# Side-chain swaps in an antibody against a Pseudomonas lumazine-binding protein

An arginine projects from a helix of this *Pseudomonas* lumazine-binding protein and meets both chains of an antibody Fv. The site around it includes more arginines, an acidic loop and strands rich in hydrophobic side chains.

Target sequence: MSTPKSELLKVIQRYFDALYFGRSDWFNEIFHAEARLFSSTDDEFIMLDLPLYLERITRREAPAQRNDPRVDEIISLEMPTPTTAHVRVRDLYLPQSFVDDMTLIFLGDTWKIVSKVWHYEAA

Starting antibody: VH: EVQLVQSGAEVKKPGESLKISCKGSGYTFTYSFIGWVRQMPGKGLEWMGDILPLTLKAYYSEKFKVQVTISADKSISTAYLQWSSLKASDTAMYYCARRTVTTFIGDDYWGQGTLVTVSS VL: DIVMTQTPLSLSVTPGQPASISCRSSQSVYFVLGFYNLHWYLQKPGQSPQLLIYEASFRYEGVPDRFSGSGSGTDFTLKISRVEAEDVGVYYCMQKLKILKTFGQGTKVEIK

The predicted pose of the binder on its target:
Amino acid sequence: MSTPKSELLKVIQRYFDALYFGRSDWFNEIFHAEARLFSSTDDEFIMLDLPLYLERITRREAPAQRNDPRVDEIISLEMPTPTTAHVRVRDLYLPQSFVDDMTLIFLGDTWKIVSKVWHYEAA
Amino acid sequence: EVQLVQSGAEVKKPGESLKISCKGSGYTFTYSFIGWVRQMPGKGLEWMGDILPLTLKAYYSEKFKVQVTISADKSISTAYLQWSSLKASDTAMYYCARRTVTTFIGDDYWGQGTLVTVSS
Amino acid sequence: DIVMTQTPLSLSVTPGQPASISCRSSQSVYFVLGFYNLHWYLQKPGQSPQLLIYEASFRYEGVPDRFSGSGSGTDFTLKISRVEAEDVGVYYCMQKLKILKTFGQGTKVEIK
Repeated sequence: MSTPKSELLKVIQRYFDALYFGRSDWFNEIFHAEARLFSSTDDEFIMLDLPLYLERITRREAPAQRNDPRVDEIISLEMPTPTTAHVRVRDLYLPQSFVDDMTLIFLGDTWKIVSKVWHYEAA
Repeated sequence: EVQLVQSGAEVKKPGESLKISCKGSGYTFTYSFIGWVRQMPGKGLEWMGDILPLTLKAYYSEKFKVQVTISADKSISTAYLQWSSLKASDTAMYYCARRTVTTFIGDDYWGQGTLVTVSS
Repeated sequence: DIVMTQTPLSLSVTPGQPASISCRSSQSVYFVLGFYNLHWYLQKPGQSPQLLIYEASFRYEGVPDRFSGSGSGTDFTLKISRVEAEDVGVYYCMQKLKILKTFGQGTKVEIK
């Protein structure tokens, strides 16, 4: 019934839903507390910890409030060891499209995102 | 507490070189951009360029990119603005300002300014 | 280059009255994730500039709530609901689309 991959996919689905509905509480559940988030799109270096990321989610209008379309695509998913995973996804926050590259750790009884590196372009 | 302390006022002649400094403290120097802003007497603010000390890459306004050099020394948490040959039209107040790599807040801390006077 | 145009360039205000400053960009200054990278600064006489409003509408820490920012796309407004003597100085909008920054010409606010 429950497999390591099925549990990982549940976390990734929650990630997509948290983005769309602007649910910082759901992000707080799936991210490790010490997670770091990075981007250097167009040489604009951005470095966030989890509190700053959650604050940004809270302050912005959620895509659901705008009735935006969704693109929730898993580009790649790898589970090379019992406690490590890499997941690359595509998602939207219009007018941009994002590729998010995430590393996860299995800790306790669930998968947690420990890093997110993103790049965006016009959708 | 975050502070940006700039070097003191300068009186120079046309054709002389000059290097002014901006020393940051109270934060992780390499994880913020340092920008330079010119204010000519009685005029508004003009952005000259930024540097990210983490990479030492400088970014310039098109207007200033051939007029000045922006650099940094990570070991002493200091950014620099430099002219190889000053002109009378370089007479101005020069500010440094920092913005964190989050870029959400903008330039939240400013130096006190360095007055540069260039005259015969 | 993005041009930032402020209006008016000078404003003389009776104490306690509202003031409004407009900032218009030559192209959209939309940043990312629903935010505009448009900021407002105040330079009081003889002082360094200080940050007032970031991302078009958020007050920086310690800025009184009589200051508010609004706008989107190319048109932005800074409002002072009741001008006080300490509010005199030159107000600048500034955009940072990517790395490149541009200030508006400035708006001088005086008490009459």

Every structure and every effect on binding described here comes from calculation, not experiment. Each variant is ranked against the working design, the best one up to that point. Antibody residues are marked VH or VL and numbered sequentially along each chain; unmarked residues belong to the target.

## VL F31D + L33E

VL Phe31 makes a backbone hydrogen bond to Gln96, and VL Leu33 rests against Tyr93 and Phe98. With both made acidic, predicted affinity is about unchanged, and the starting antibody remains the working design.

VL Asp31 only grazes Arg56, and VL Glu33 brushes the nearby arginines and aromatic rings. Neighboring contacts with Pro95, Phe98 and Asp42 disappear. The contacts do not explain why these losses cost so little.

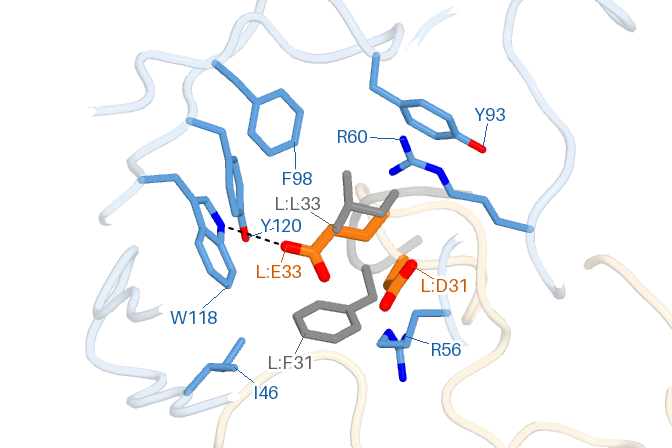
VL F31D + L33E near Arg56, Arg60, Tyr93 and Phe98, with old side chains gray, new ones orange and target residues blue. Dashes in these pictures mark polar contacts in a single prediction; the text goes by what most predictions agree on, which may be fewer bonds.

## VL V32F

VL Val32, in CDR-L1, touches Gln96, Phe98 and Tyr120. Phenylalanine raises predicted affinity sharply and enters the working design.

The ring lies against Ile46, Phe98, Trp118 and Tyr120. It probably covers this hydrophobic strand surface more fully than the small valine can.

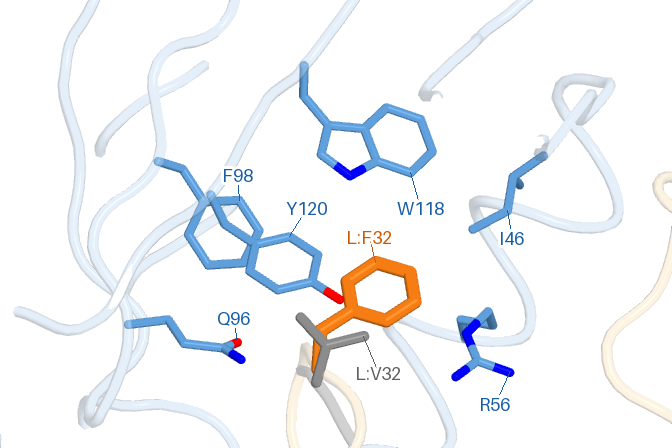
VL V32F with Ile46, Phe98, Trp118 and Tyr120.

## VL Y30H + F32I

VL Tyr30 lies against Pro95 and Gln96, while VL Phe32 covers the hydrophobic patch just described. With histidine and isoleucine in their places, the design ranks about the same, and neither swap is kept.

VL His30 makes only glancing contact, and VL Ile32 retains Tyr120. VL Phe31 gains Pro95, although other CDR-L1 contacts are lost. An aliphatic side chain larger than valine may suffice at VL position 32, but the paired swap leaves this uncertain.

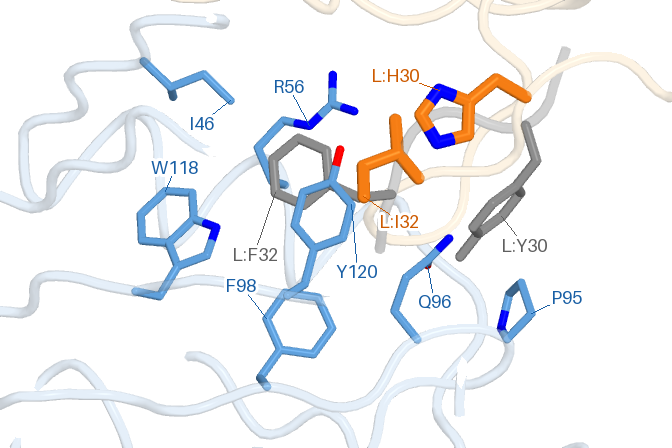
VL Y30H + F32I with Pro95, Gln96, Phe98 and Tyr120.

## VH F33L + V101M

VH Phe33 skims Asp43, Glu44 and Phe45. VH Val101, in CDR-H3, sits against Phe45 and shares a backbone-to-backbone hydrogen bond with Met47. The calculation strongly disfavors the double swap, which is dropped.

No reliable bound structure emerges. Methionine might disturb the close backbone pairing, but the effects of the two swaps cannot be separated.

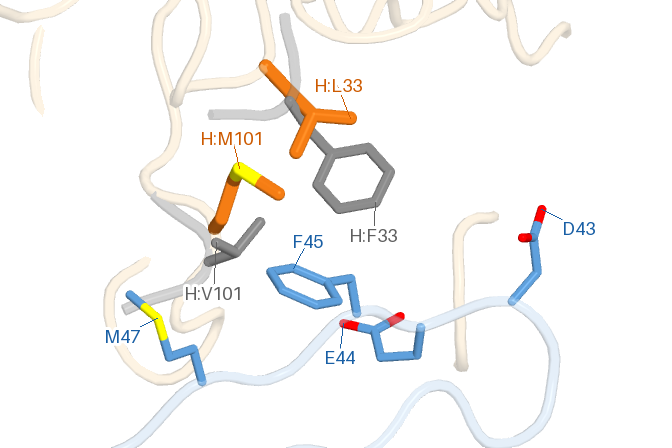
VH F33L + V101M with Asp43, Glu44, Phe45 and Met47.

## VL I99M

VL Ile99, in CDR-L3, contacts Asp43 and Glu44 of the acidic loop. Methionine is predicted to be helpful and is carried forward.

It touches the same residues, while VH Thr103 gains contact with the target's Leu52. A flexible, unbranched chain may settle more comfortably against the loop, though the contacts give no clear cause.

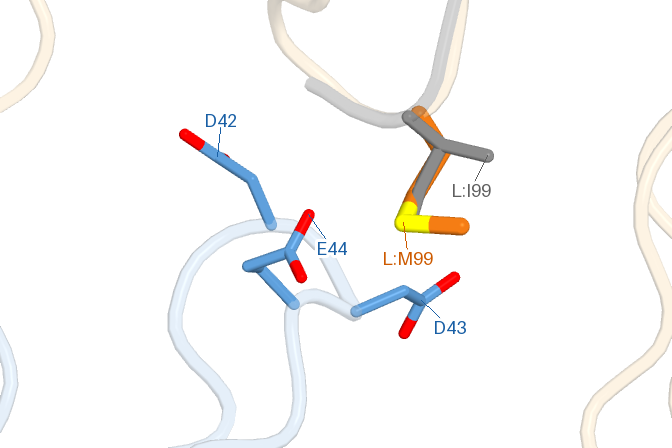
VL I99M beside Asp42, Asp43 and Glu44.

## VH V101D

This swap changes only VH Val101, the partner of Phe45 and the Met47 backbone. Predicted affinity falls steeply, so valine stays.

The complex cannot be modelled with confidence. A likely reason is that aspartate must shed water to lie beside a nonpolar ring, which offers its charge little compensation. Valine's branched shape also suits an extended, paired backbone.

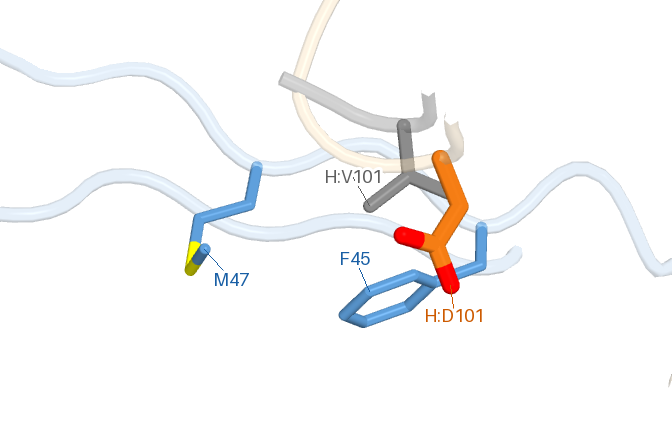
VH V101D beside Phe45 and Met47.

## VL F31Y + L33E

In the working design, VL Phe31 touches Glu44 and bonds through its backbone to Gln96. VL Leu33 contacts Arg60, Tyr93 and Phe98. The pair of swaps ranks far better, and both are kept.

VL Tyr31 preserves the backbone bond and adds a hydrogen bond to Glu44. VL Glu33 forms salt bridges with Arg56 and Arg60, retains leucine's packing partners and makes a backbone hydrogen bond to Tyr93. VL Phe32 loses Ile46.

Adding polar partners while preserving most packing probably explains the gain, but neither swap can take sole credit. L33E brings no gain in the earlier design with VL Asp31 and VL Val32, so its value may depend on its neighbors.

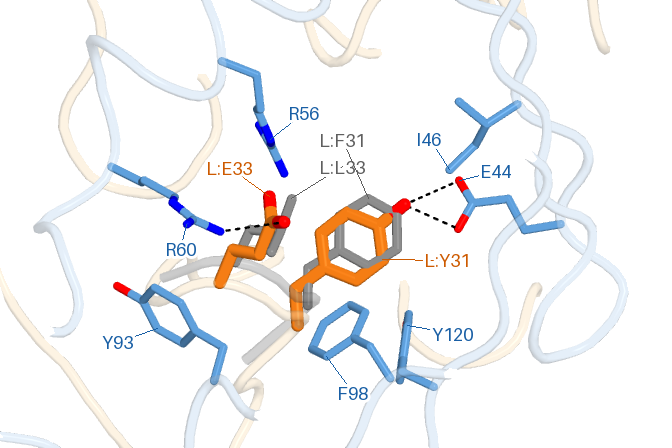
VL F31Y + L33E with Glu44, Arg56, Arg60, Tyr93 and Phe98.

## VL F35D

VL Phe35 lies against Arg56, Arg59 and Arg60. With aspartate here, predicted affinity decreases greatly, and the working design keeps its ring.

VL Asp35 forms a salt bridge with Arg56 but gives up the packing. The hydrogen bonds from VL Glu33 to Tyr93 and VL Tyr54 to Arg59 also vanish, despite new contacts nearby. Arginine offers a flat face and a hydrocarbon stem as well as a charge, and a broad ring probably uses these better.

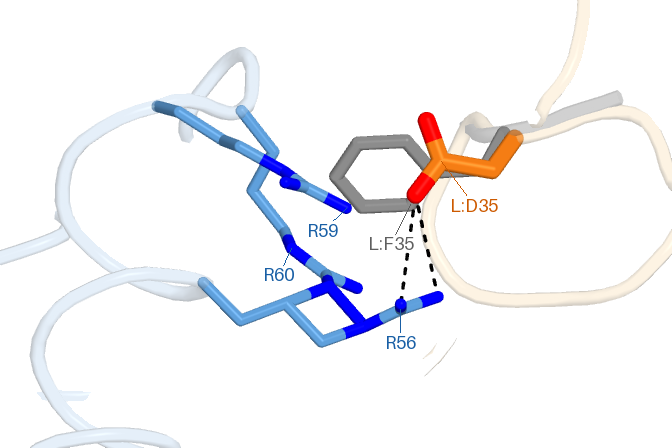
VL F35D with Arg56, Arg59 and Arg60.

## VL E55W

VL Glu55, in CDR-L2, forms a salt bridge with Arg56. Tryptophan is predicted to be very harmful and is not kept.

It finds no stable contact with the target. VH Phe104 also loses Ile46 and Leu48, and VL Tyr31 its bond to Glu44. The missing charge pair and the added bulk may both contribute.

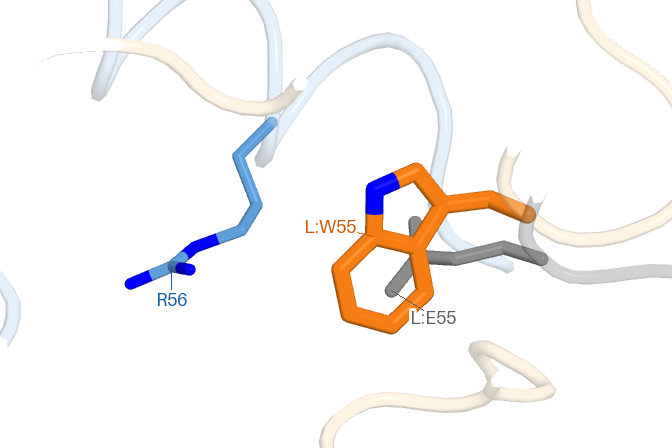
VL E55W beside Arg56.

## VH F33Y

VH Phe33, in CDR-H1, now only brushes Phe45. Adding a hydroxyl leaves predicted affinity essentially level, and phenylalanine stays.

VH Tyr33 hydrogen-bonds to the Phe45 backbone, but VL Glu33 loses its salt bridge with Arg56 and VL Met99 loses Asp43. The gain and losses plausibly cancel.

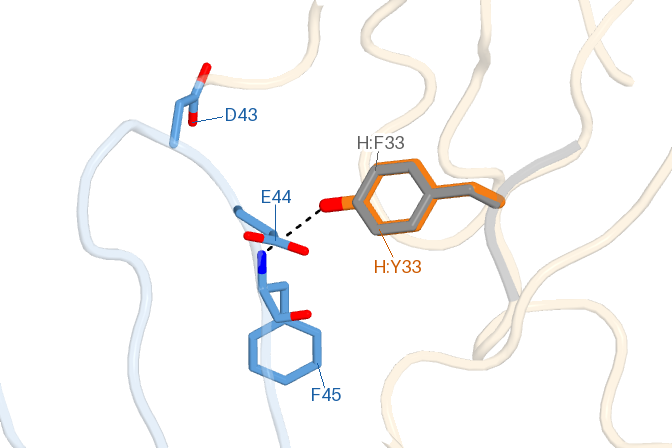
VH F33Y with Asp43, Glu44 and Phe45.

## VL Y31W

VL Tyr31 hydrogen-bonds to Glu44 and, through its backbone, to Gln96. Tryptophan is predicted to be harmless but no real improvement, so the working design stands.

VL Trp31 keeps the backbone bond, touches Ile46 and hydrogen-bonds to Tyr120 instead of Glu44. VL Phe32 regains Ile46, while VL Glu33 loses its packing against Tyr93. One set of interactions appears to substitute for another.

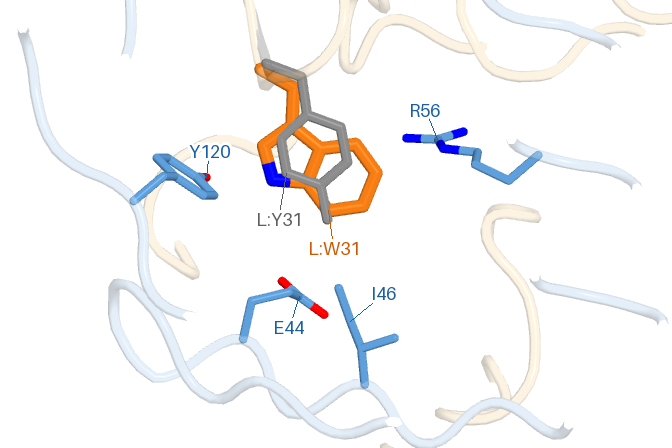
VL Y31W with Glu44, Ile46 and Tyr120.

## VH F104Q + VL F35E

VH Phe104 spans Ile46, Leu48 and Arg56, and VL Phe35 covers the arginine cluster. Replacing both rings with polar chains ranks far worse, and both phenylalanines remain.

VH Gln104 scarcely reaches Ile46 and Arg56. VL Glu35 gains a salt bridge with Arg56, but VL Glu55 loses its own, and hydrogen bonds to Glu44 and Tyr93 disappear. Lost aromatic packing is a likely cause, as with VL F35D, though each swap's share is unknown.

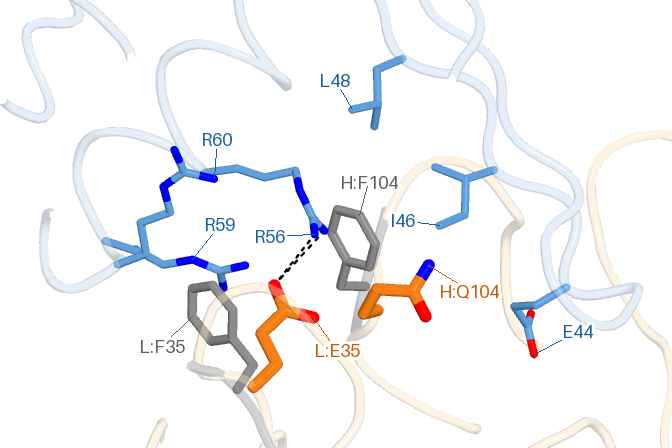
VH F104Q + VL F35E with Ile46, Leu48, Arg56, Arg59 and Arg60.

## VH F33P

Proline replaces VH Phe33, which has only marginal contact with Phe45. The swap is heavily disfavored by the calculation and is discarded.

VH Pro33 makes no lasting target contact, VH Leu52 loses Phe45, and VL Tyr31 loses its bond to Glu44. Since tyrosine is tolerated, a ring here may brace neighboring loops, or proline may distort the backbone.

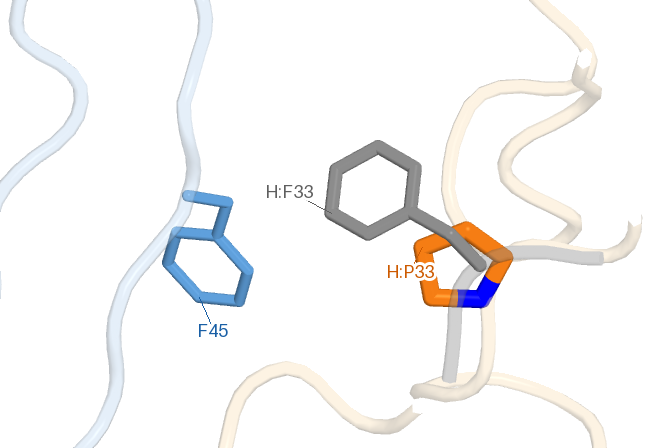
VH F33P beside Phe45.

## VH L54E

VH Leu54, in CDR-H2, leans on Phe45. Predicted affinity hardly moves with glutamate, and leucine is retained.

VH Glu54 only skims Phe45, and the bond from VL Tyr31 to Glu44 is lost. VH Phe33 now packs against Phe45, which may compensate.

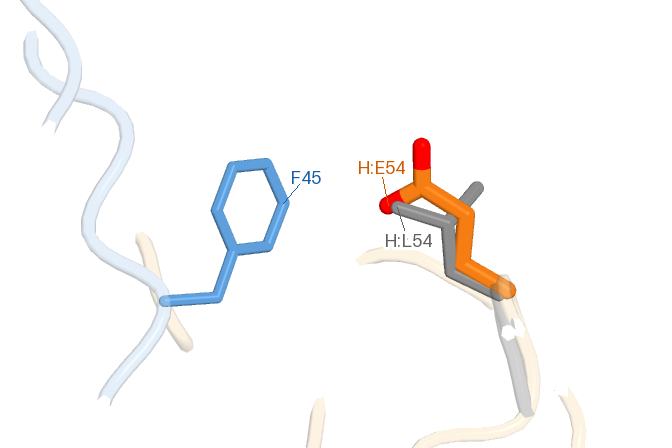
VH L54E beside Phe45.

## VL Y54W

VL Tyr54, a framework residue, hydrogen-bonds to Arg59. The tryptophan design ranks about level with the working design and does not replace it.

VL Trp54 rests against Arg59, and VL Tyr31 adds packing against Glu44. These contacts seem to offset the lost hydrogen bond.

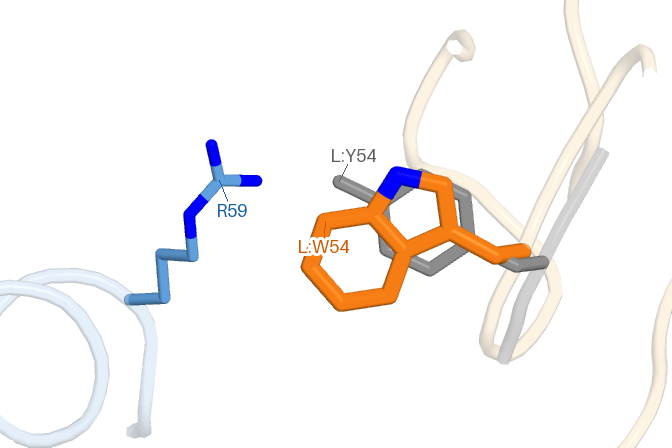
VL Y54W beside Arg59.

## VL F31Y + V32F + L33E + I99M

The best design overall carries these four swaps. It ranks far better than the starting antibody, and its interface is predicted with confidence.

Final sequence: VH: EVQLVQSGAEVKKPGESLKISCKGSGYTFTYSFIGWVRQMPGKGLEWMGDILPLTLKAYYSEKFKVQVTISADKSISTAYLQWSSLKASDTAMYYCARRTVTTFIGDDYWGQGTLVTVSS VL: DIVMTQTPLSLSVTPGQPASISCRSSQSVYYFEGFYNLHWYLQKPGQSPQLLIYEASFRYEGVPDRFSGSGSGTDFTLKISRVEAEDVGVYYCMQKLKMLKTFGQGTKVEIK

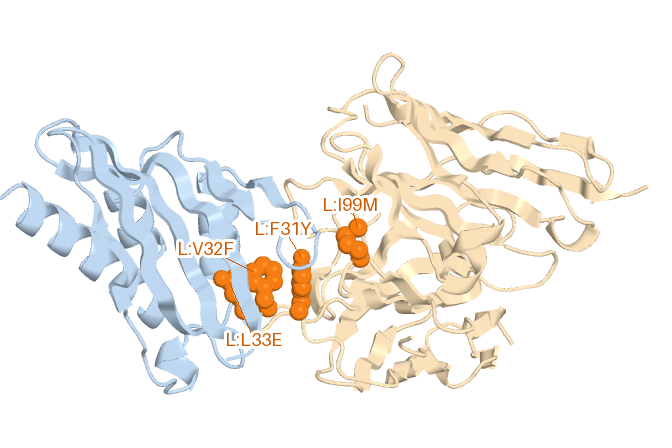
The whole final complex, with the target pale blue, the antibody pale orange and side chains that differ from the start as orange spheres.

## What the target wants from a binder

At Arg56, Arg59 and Arg60, the predictions favor acids and rings in specific places. Glutamates at VL positions 33 and 55 supply salt bridges, the former in company with an aromatic residue at VL position 31. VL Phe35 and VH Phe104 supply packing.

The patch of Phe98, Trp118 and Tyr120 is modelled to prefer a hydrophobic side chain larger than valine at VL position 32, with phenylalanine best supported. Along Phe45 and Met47, the calculation favors VH Val101 and an aromatic residue at VH position 33. At the acidic loop it favors VL Met99, alongside untested salt bridges from VH Lys57, VH Arg99 and VL Lys96. Position 54 of each antibody chain tolerates the swap tried there.

The predictions argue against an acid at VL position 35 or VH position 101, tryptophan in place of VL Glu55, and proline at VH position 33. They favor adding a charge pair where packing survives, and disfavor giving up a well-seated ring to make one.